Nanobody Substitutions Against a Plasmid Stabilization System Protein

An arginine stands out at this site: a positively charged side chain on a helix whose neighbouring contact residues are mostly greasy or aromatic. The target is a plasmid stabilization system protein from Gammaproteobacteria, and the binder is a nanobody, a single antibody domain that makes contact mainly through three loops, CDR1 to CDR3. Nothing here was tested at the bench; the structures and the effects on binding alike are a model's predictions.

Target sequence: MRFEYSFAFRDQLHDRFYYLARHIGQIATQELLDSFIAGFEGRVNGHPESTPLCIEAADLGFTTYHDYVDPKLQLRAIYRFSESEGIVYPLLFLSTKQSIRQALIQYCLRQ
Starting binder sequence: QVQLQESGGGLVQPGGSLRLSCAASGTISNILFTGWYRQAPGKERELVASIIFDDFKVYAESVEGRFTISRDNVKNTLYLQMNSLKPEDTAMYYCRDRYTNSWGQGTQVTVSS

Predicted starting complex, target first:
Amino acid sequence: MRFEYSFAFRDQLHDRFYYLARHIGQIATQELLDSFIAGFEGRVNGHPESTPLCIEAADLGFTTYHDYVDPKLQLRAIYRFSESEGIVYPLLFLSTKQSIRQALIQYCLRQ
Amino acid sequence: QVQLQESGGGLVQPGGSLRLSCAASGTISNILFTGWYRQAPGKERELVASIIFDDFKVYAESVEGRFTISRDNVKNTLYLQMNSLKPEDTAMYYCRDRYTNSWGQGTQVTVSS
Repeated sequence: MRFEYSFAFRDQLHDRFYYLARHIGQIATQELLDSFIAGFEGRVNGHPESTPLCIEAADLGFTTYHDYVDPKLQLRAIYRFSESEGIVYPLLFLSTKQSIRQALIQYCLRQ
Repeated sequence: QVQLQESGGGLVQPGGSLRLSCAASGTISNILFTGWYRQAPGKERELVASIIFDDFKVYAESVEGRFTISRDNVKNTLYLQMNSLKPEDTAMYYCRDRYTNSWGQGTQVTVSS
């Protein structure tokens, strides 16, 4: 299964790296974020629809978006799956404290 | 699975340049952390540079502006171009991908007058 990360996702991960690196150092930050990505890809590989639907996205008309949460890391990925392509599209990388609705609105308006 | 082998180290004068290579026996993932680390005697191993996805690069503050990480996906090779080398860059250099469970032997870089 192939993953194609959006520019928004990449920028958000980059911003999180710089924030965390100032507090826990670059090595610990790289291990933490790599662990999140590995857990995310491991969960959705072969089973991309096994995570809950994103309710906030459904309220905006996007009824096929999914919400992956790592509760230990307090991080999440909002993604969609294209069955015809066999591609997972991770759209947003957020902390669990960020507003999913506001992040989705900003993402959609900038498309 | 990926096996990584470092090369390109050597003895160089201050201000000199070296290019390190990390050859991979499998496909280096474009989605995961791939990077260079170094360890000087008596010190802890530190991140030097990493590339995340295919376009986001991270550098230690001590090497930013002097070192450049790059990847050749056709050759499955990770590079570290080291310019303006200083004596404090002397260390054993290692490459790593997230699937590598152990550190290899590395390649020695020595910067000395």

Residues are numbered sequentially along each chain. The arginine is R10 of the target. In the starting model the binder's D55 formed a salt bridge with it, while F53 packed against Y5, F9, R10 and L13. Farther along the surface, the binder's F56 met H14, V58 met F17, and R98 paired with the acidic D34 and E41. Each variant below was compared with the parent sequence, meaning the best design up to that point, and replaced it only if predicted to bind better.

1. Introduced into the binder, L to I at position 32 (CDR1) and F to L at position 53 (CDR2) gave a predicted affinity that was improved, and both were carried forward. F53 had packed on the target's Y5, F9, R10 and L13; L53 kept all four contacts and added a hydrogen bond from its backbone to R10. Position 32 touched the target only lightly before and after. Leucine probably suits this greasy patch without needing an aromatic ring, though the two substitutions were not separated.

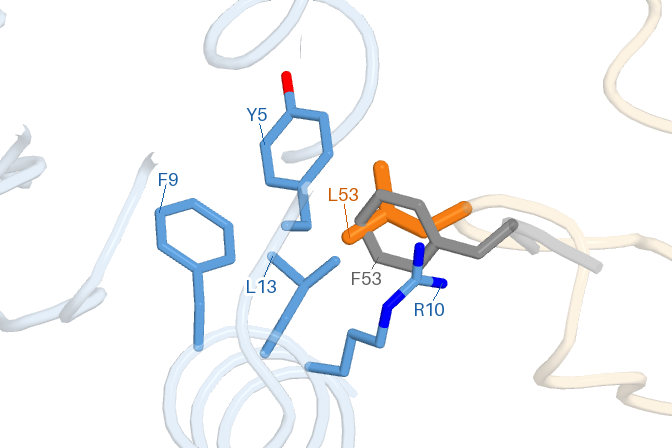
F to L at position 53, with the old side chain in gray, the new one in orange and the target's Y5, F9, R10 and L13 in blue. In every panel, a dashed line is a polar contact in that particular model; the text counts only contacts that most of the models share.

2. With S to N at position 50 (CDR2) and R to K at position 96 (CDR3), this binder was predicted to bind the target more loosely. S50 had hydrogen-bonded to the target's Q30; N50 only packed against it. R96 had formed a salt bridge with E31, and K96 made no lasting contact despite keeping the positive charge. The loss of two polar links is a likely reason.

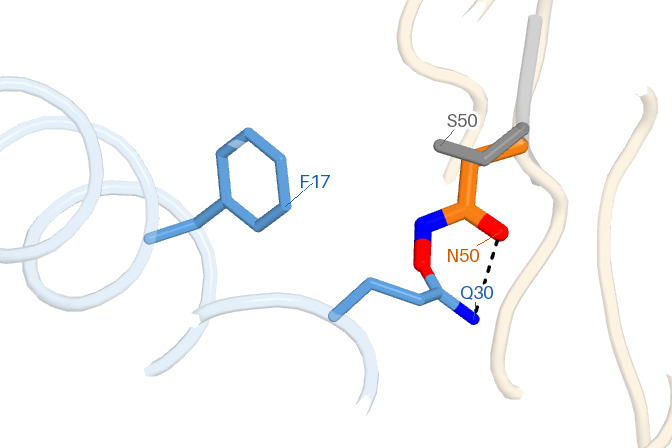
S to N at position 50, shown with the target's F17 and Q30.

3. The variant with D to N at position 55 (CDR2) and R to S at position 98 (CDR3) was predicted to bind far less tightly than the parent sequence. D55 had paired with the target's R10. R98 had packed on D34, I37 and A38 and formed a salt bridge with E41. The model could not place the new side chains reliably, so their contacts are unknown. Both substitutions removed a charge that faced its opposite, which probably hurt.

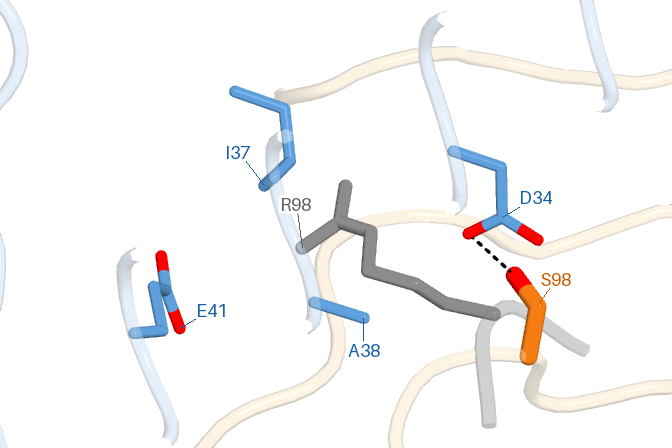
R to S at position 98, shown with the target's D34, I37, A38 and E41.

4. Introduced into the binder, F to Y at position 56 (CDR2) and R to L at position 98 (CDR3) gave a predicted affinity that was severely compromised. F56 had packed on the target's H14, F17 and Y18, while R98 held its place beside D34 and E41. No trustworthy pose came back for this variant. Leucine carries no charge to offer those acids, a plausible reason for the drop, but the added hydroxyl at position 56 may also have contributed.

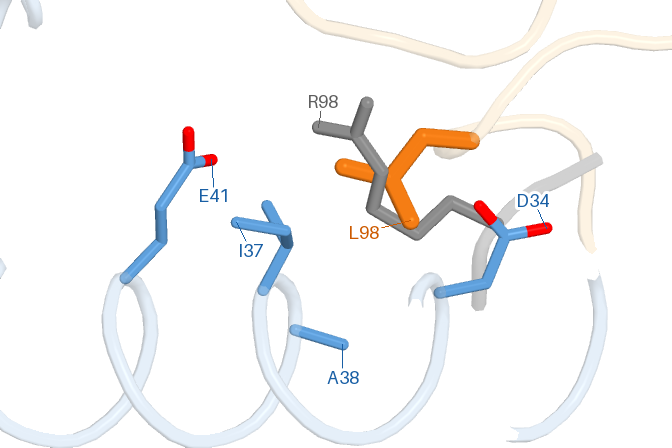
R to L at position 98, shown with the target's D34, I37, A38 and E41.

5. With T to S at position 34 (CDR1) and D to I at position 55 (CDR2), this binder was predicted to bind the target much more loosely. T34 had packed on the target's D34 and hydrogen-bonded to it; D55 had paired with R10. The new contacts could not be modelled with confidence. Serine retains a hydroxyl, whereas isoleucine gives R10 no negative partner, so the lost charge may have mattered more.

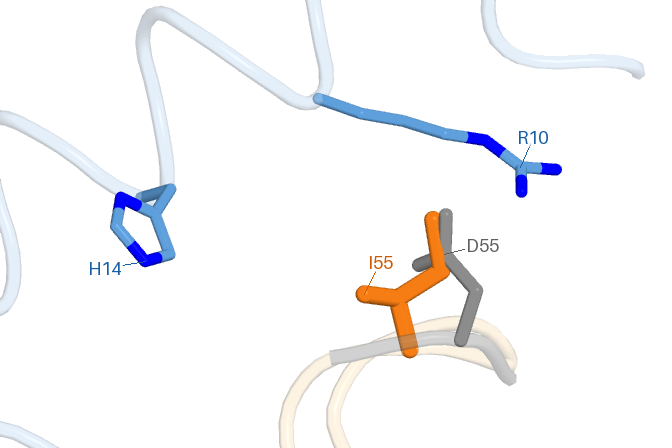
D to I at position 55, shown with the target's R10 and H14.

6. The variant with I to N at position 32 (CDR1) and I to T at position 52 (CDR2) was predicted to bind far less tightly than the parent sequence. I32 had only brushed E41, but I52 had packed on the target's L13 and F17. The variant's own pose was too uncertain to read. Threonine is more polar than isoleucine, and so probably a poorer partner for those two greasy residues.

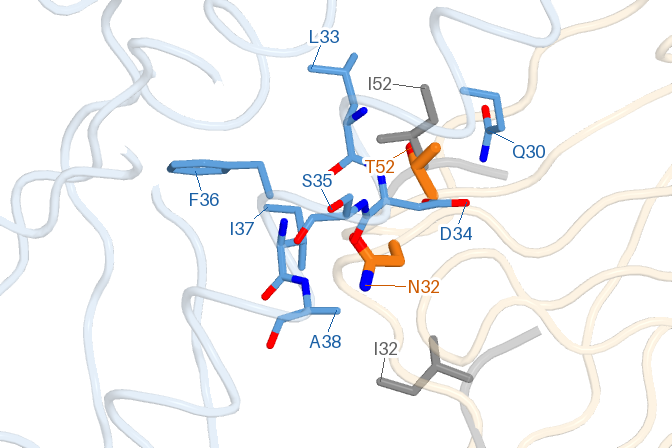
I to T at position 52 and I to N at position 32, with the variant laid onto the earlier design's pose, beside the target's Q30, L33, D34, S35, F36, I37 and A38.

7. Introduced into the binder, D to G at position 55 and V to P at position 58, both in CDR2, gave a predicted affinity that was compromised. D55 had held R10 by charge, and V58 had packed on the target's F17. What replaced those contacts is unclear, because the model was unsure of the pose. Glycine has no side chain with which to answer R10, a likely part of the loss; proline, which stiffens the backbone, may be another.

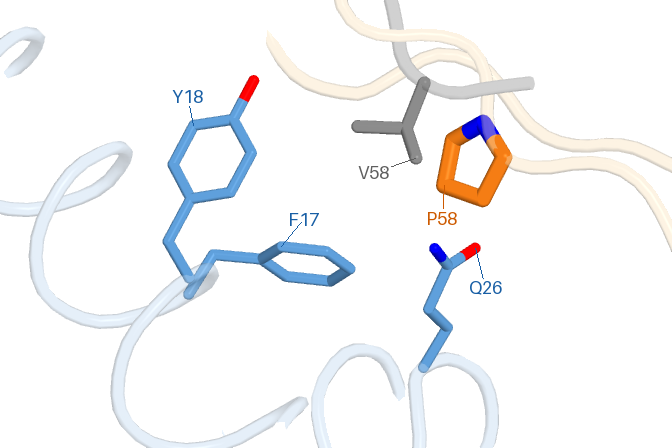
V to P at position 58, shown with the target's F17, Y18 and Q26.

8. With T to I at position 34 (CDR1) and L to I at position 53 (CDR2), this binder was predicted to bind the target much more loosely. T34 had hydrogen-bonded to the target's D34, and L53 had packed on Y5, F9, R10 and L13. The new arrangement could not be modelled reliably. Isoleucine at position 34 has no hydroxyl to offer D34, which may explain part of the drop. L53I changed only the shape of a greasy side chain, and its share is unknown.

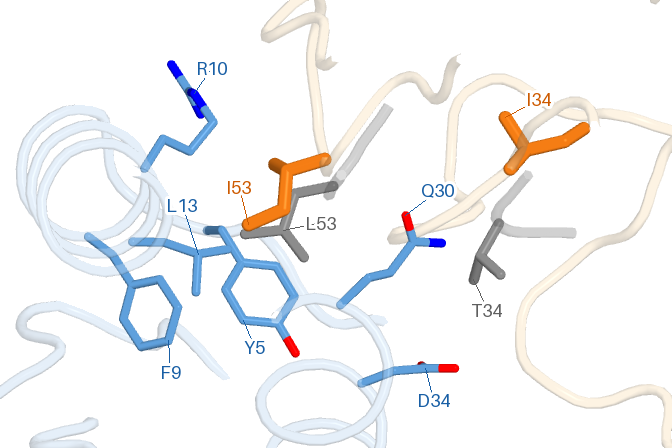
L to I at position 53 and T to I at position 34, shown with the target's Y5, F9, R10, L13, Q30 and D34.

9. The variant with I to L at position 52 (CDR2) and Y to M at position 99 (CDR3) was predicted to bind less tightly than the parent sequence. I52 had packed on the target's L13 and F17; Y99 had packed on A38 and hydrogen-bonded to E41. The variant's contacts could not be resolved. Methionine lacks tyrosine's hydroxyl, so losing the link to E41 is one possible reason.

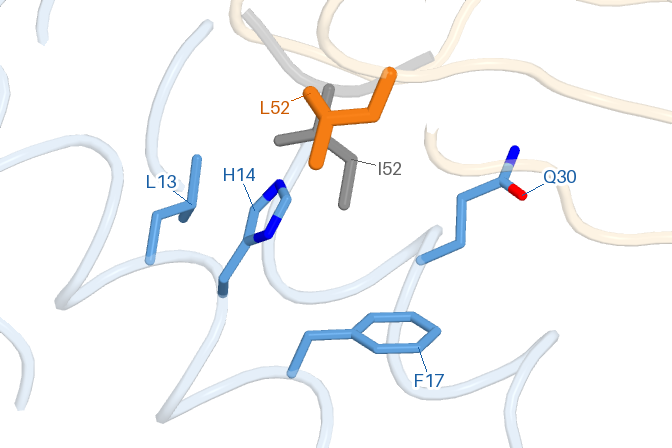
I to L at position 52, shown with the target's L13, H14, F17 and Q30.

10. Introduced into the binder, I to L at position 51 and L to Y at position 53, both in CDR2, gave a predicted affinity that was compromised. I51 had made only slight contact with Q30, while L53 had packed on the target's Y5, F9, R10 and L13. Again the pose was not dependable. Tyrosine is larger and more polar than leucine, and may have fitted that patch less well.

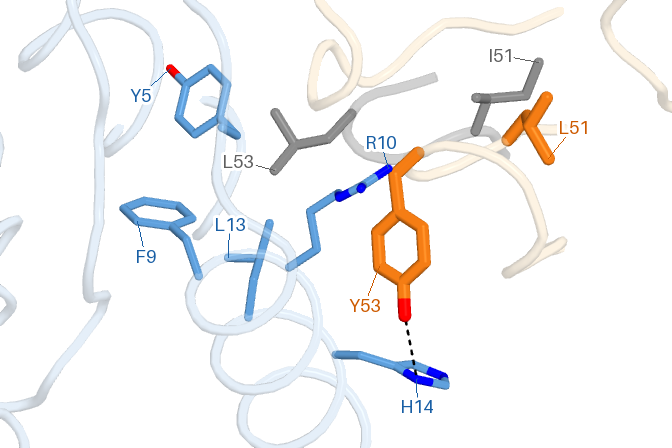
L to Y at position 53 and I to L at position 51, shown with the target's Y5, F9, R10, L13 and H14.

11. With I to G at position 52 and L to F at position 53, both in CDR2, this binder was predicted to bind the target more loosely. G52 held nothing steadily where I52 had packed on L13 and F17. F53 kept R10 and L13 and reached H14, but lost Y5 and F9. The binder also shifted, and the salt bridge between D55 and R10 disappeared. Glycine's missing side chain probably cost greasy contact, though the shift blurs the comparison.

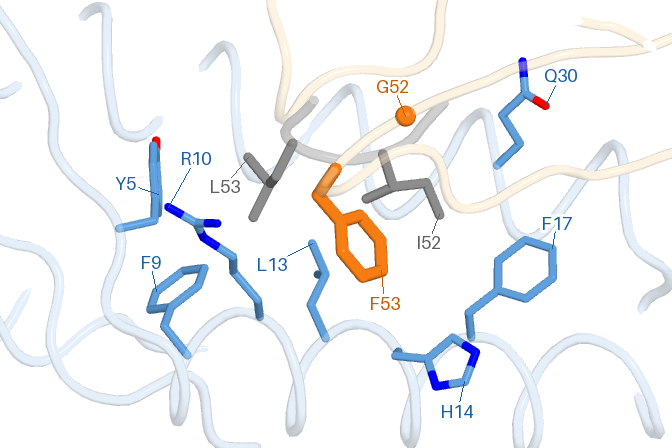
L to F at position 53 and I to G at position 52, shown with the target's Y5, F9, R10, L13, H14, F17 and Q30.

12. The variant with F to S at position 33 (CDR1) and F to I at position 56 (CDR2) was predicted to bind far more tightly than the parent sequence, and both substitutions were carried forward. F33 had held no steady contact; S33 packed on the target's Q30 and hydrogen-bonded to D34 through both side chain and backbone. I56 kept F56's contacts with H14, F17 and Y18. The binder shifted, and N30 now hydrogen-bonded to R10. Serine's small, polar side chain probably suits D34 better than phenylalanine, but I56 may share the credit.

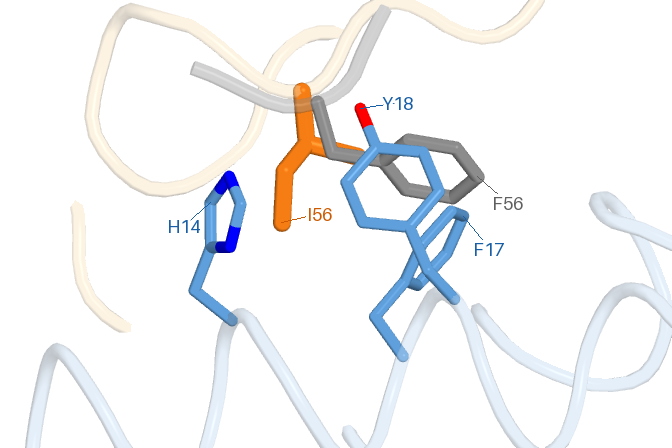
F to I at position 56, with the old binder laid onto the new pose, beside the target's H14, F17 and Y18.

13. Introduced into the binder, S to L at position 33 (CDR1) and S to Y at position 50 (CDR2) gave a predicted affinity that was severely compromised. The binder's L33 lost the contacts S33 had made with Q30 and D34. Y50 packed on both residues and hydrogen-bonded to D34, but the binder shifted and N30 let go of R10. Leucine's side chain cannot hydrogen-bond, so Y50 perhaps replaced only part of what was lost.

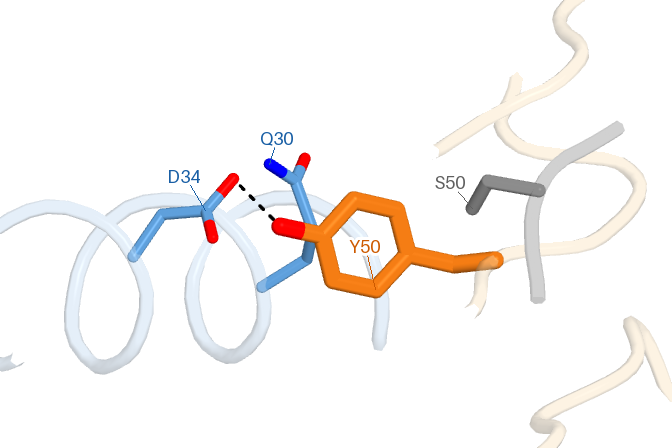
S to Y at position 50, shown with the target's Q30 and D34.

14. With S to Y at position 33 (CDR1) and I to V at position 52 (CDR2), this binder was predicted to bind the target more loosely. Y33 packed on the target's Q30 and D34 but lost both hydrogen bonds to D34. V52 kept I52's contacts with F17 and Q30. Elsewhere, N30 lost its bond to R10 and V58 its packing on F17. Tyrosine's bulk may have been the trouble, since serine is much smaller.

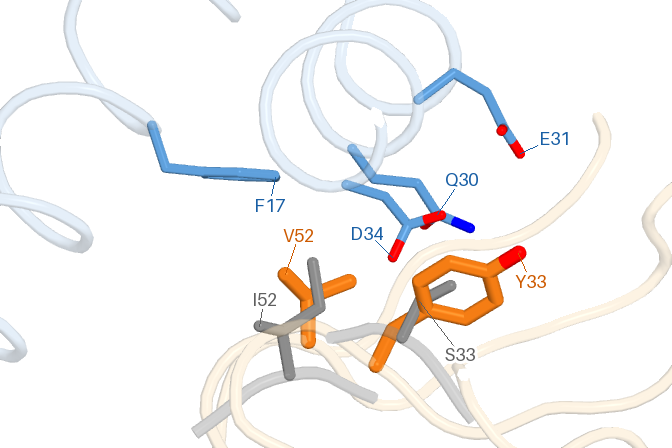
S to Y at position 33 and I to V at position 52, shown with the target's F17, Q30, E31 and D34.

15. The variant with N to L at position 30 (CDR1) and I to V at position 52 (CDR2) was predicted to bind far less tightly than the parent sequence. N30 had hydrogen-bonded to the target's R10, which L30 barely reached. V52 again kept F17 and Q30, but V58 lost F17 and Y99 lost its hydrogen bond to E41. Leucine's side chain cannot hydrogen-bond to R10, a probable contributor.

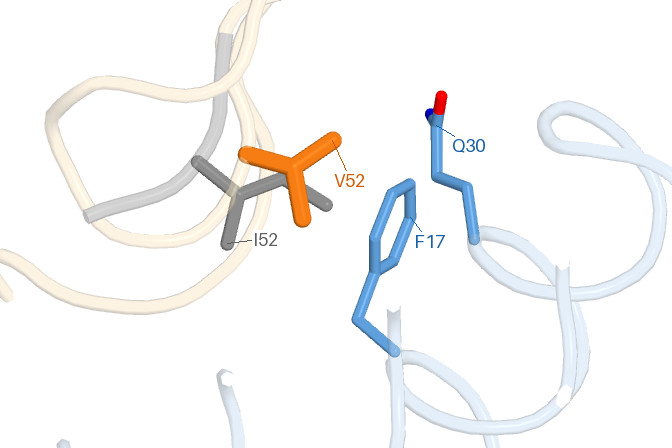
I to V at position 52, shown with the target's F17 and Q30.

16. Introduced into the binder, I to T at position 32 (CDR1) and I to R at position 56 (CDR2) gave a predicted affinity that was severely compromised. T32 kept D34 and added I37. R56 still packed on the target's H14, F17 and Y18, and even gained a hydrogen bond to Y18. These contacts alone do not explain so large a drop; placing a positive charge in a largely aromatic patch may carry a cost that they do not show.

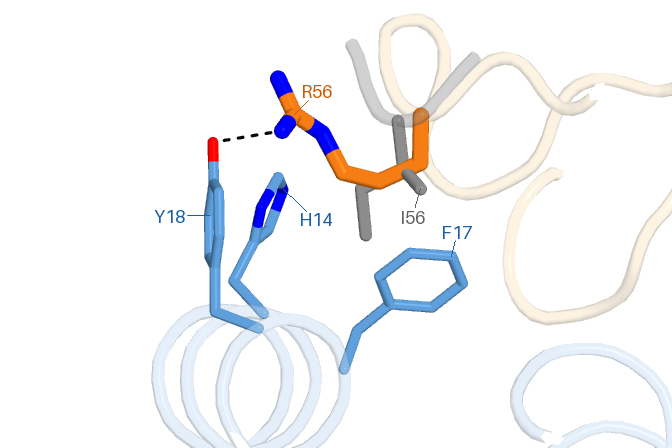
I to R at position 56, shown with the target's H14, F17 and Y18.

17. With I to Y at position 32 (CDR1) and Y to K at position 99 (CDR3), this binder was predicted to bind the target more tightly, and both substitutions were carried forward. I32 had packed on D34; Y32 packed on the target's I37, A38 and E41 and hydrogen-bonded to E41. Y99 had made that bond before, whereas K99 barely touched E41. Tyrosine's ring and hydroxyl probably suit this mixed greasy and acidic spot, though K99 was never tested apart from it.

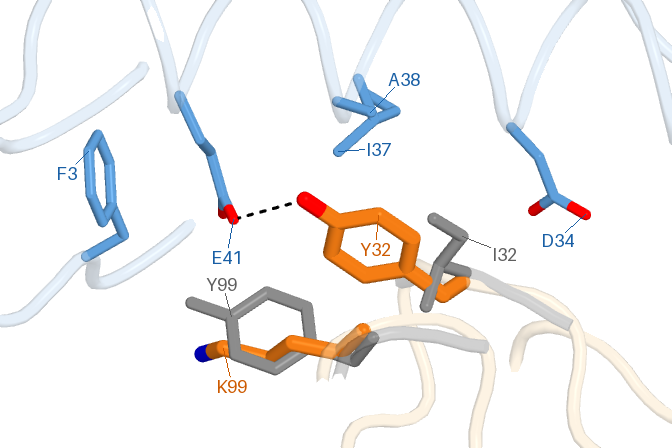
I to Y at position 32 and Y to K at position 99, shown with the target's F3, D34, I37, A38 and E41.

The last variant was the overall best, with a predicted affinity far better than that of the starting binder. It carried I to Y at 32, by way of L to I, along with F to S at 33, F to L at 53, F to I at 56 and Y to K at 99.

Final binder sequence: QVQLQESGGGLVQPGGSLRLSCAASGTISNIYSTGWYRQAPGKERELVASIILDDIKVYAESVEGRFTISRDNVKNTLYLQMNSLKPEDTAMYYCRDRKTNSWGQGTQVTVSS

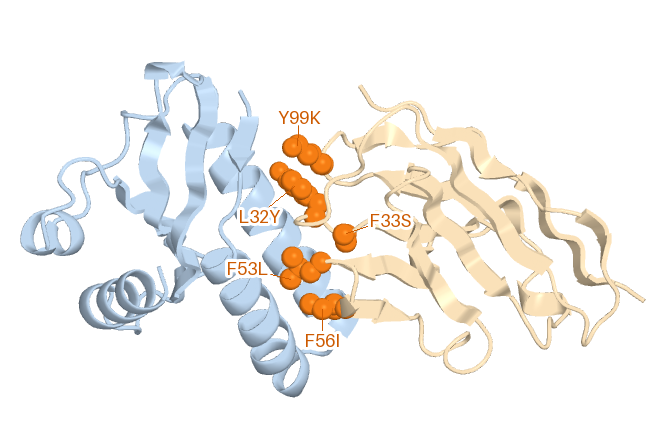
The whole final complex, with the target in pale blue, the binder in pale orange and the side chains that differ from the start as orange spheres.

What does this target want from a binder? The predictions favor a greasy CDR2 set against the helix that carries L13, H14, F17 and Y18. Leucine at position 53 and isoleucine at 52 and 56 served best among the side chains tried. Variants with threonine, glycine, leucine or valine at 52 all fell behind, as did one with arginine at 56, but each carried a second substitution. V58 adds packing on F17, Q26 and I27.

CDR1 needs more polar character. Small S33 is favored beside Q30 and D34, and variants with leucine or tyrosine there did worse. N30 offers R10 a hydrogen bond, and Y32 combines greasy contact with a bond to E41. T34 is best left alone, since variants with serine or isoleucine there fell far behind. S50 also looks worth keeping for its bond to Q30.

Charge calls for care. Replacing R98, which faces acidic residues, accompanied large predicted losses both times. Every replacement of D55 also accompanied a loss, yet all were tried before the binder shifted, and D55 makes no listed contact in the final model. Its present value is therefore uncertain. Most substitutions were tested in pairs, so these are leanings to test one at a time, not settled rules.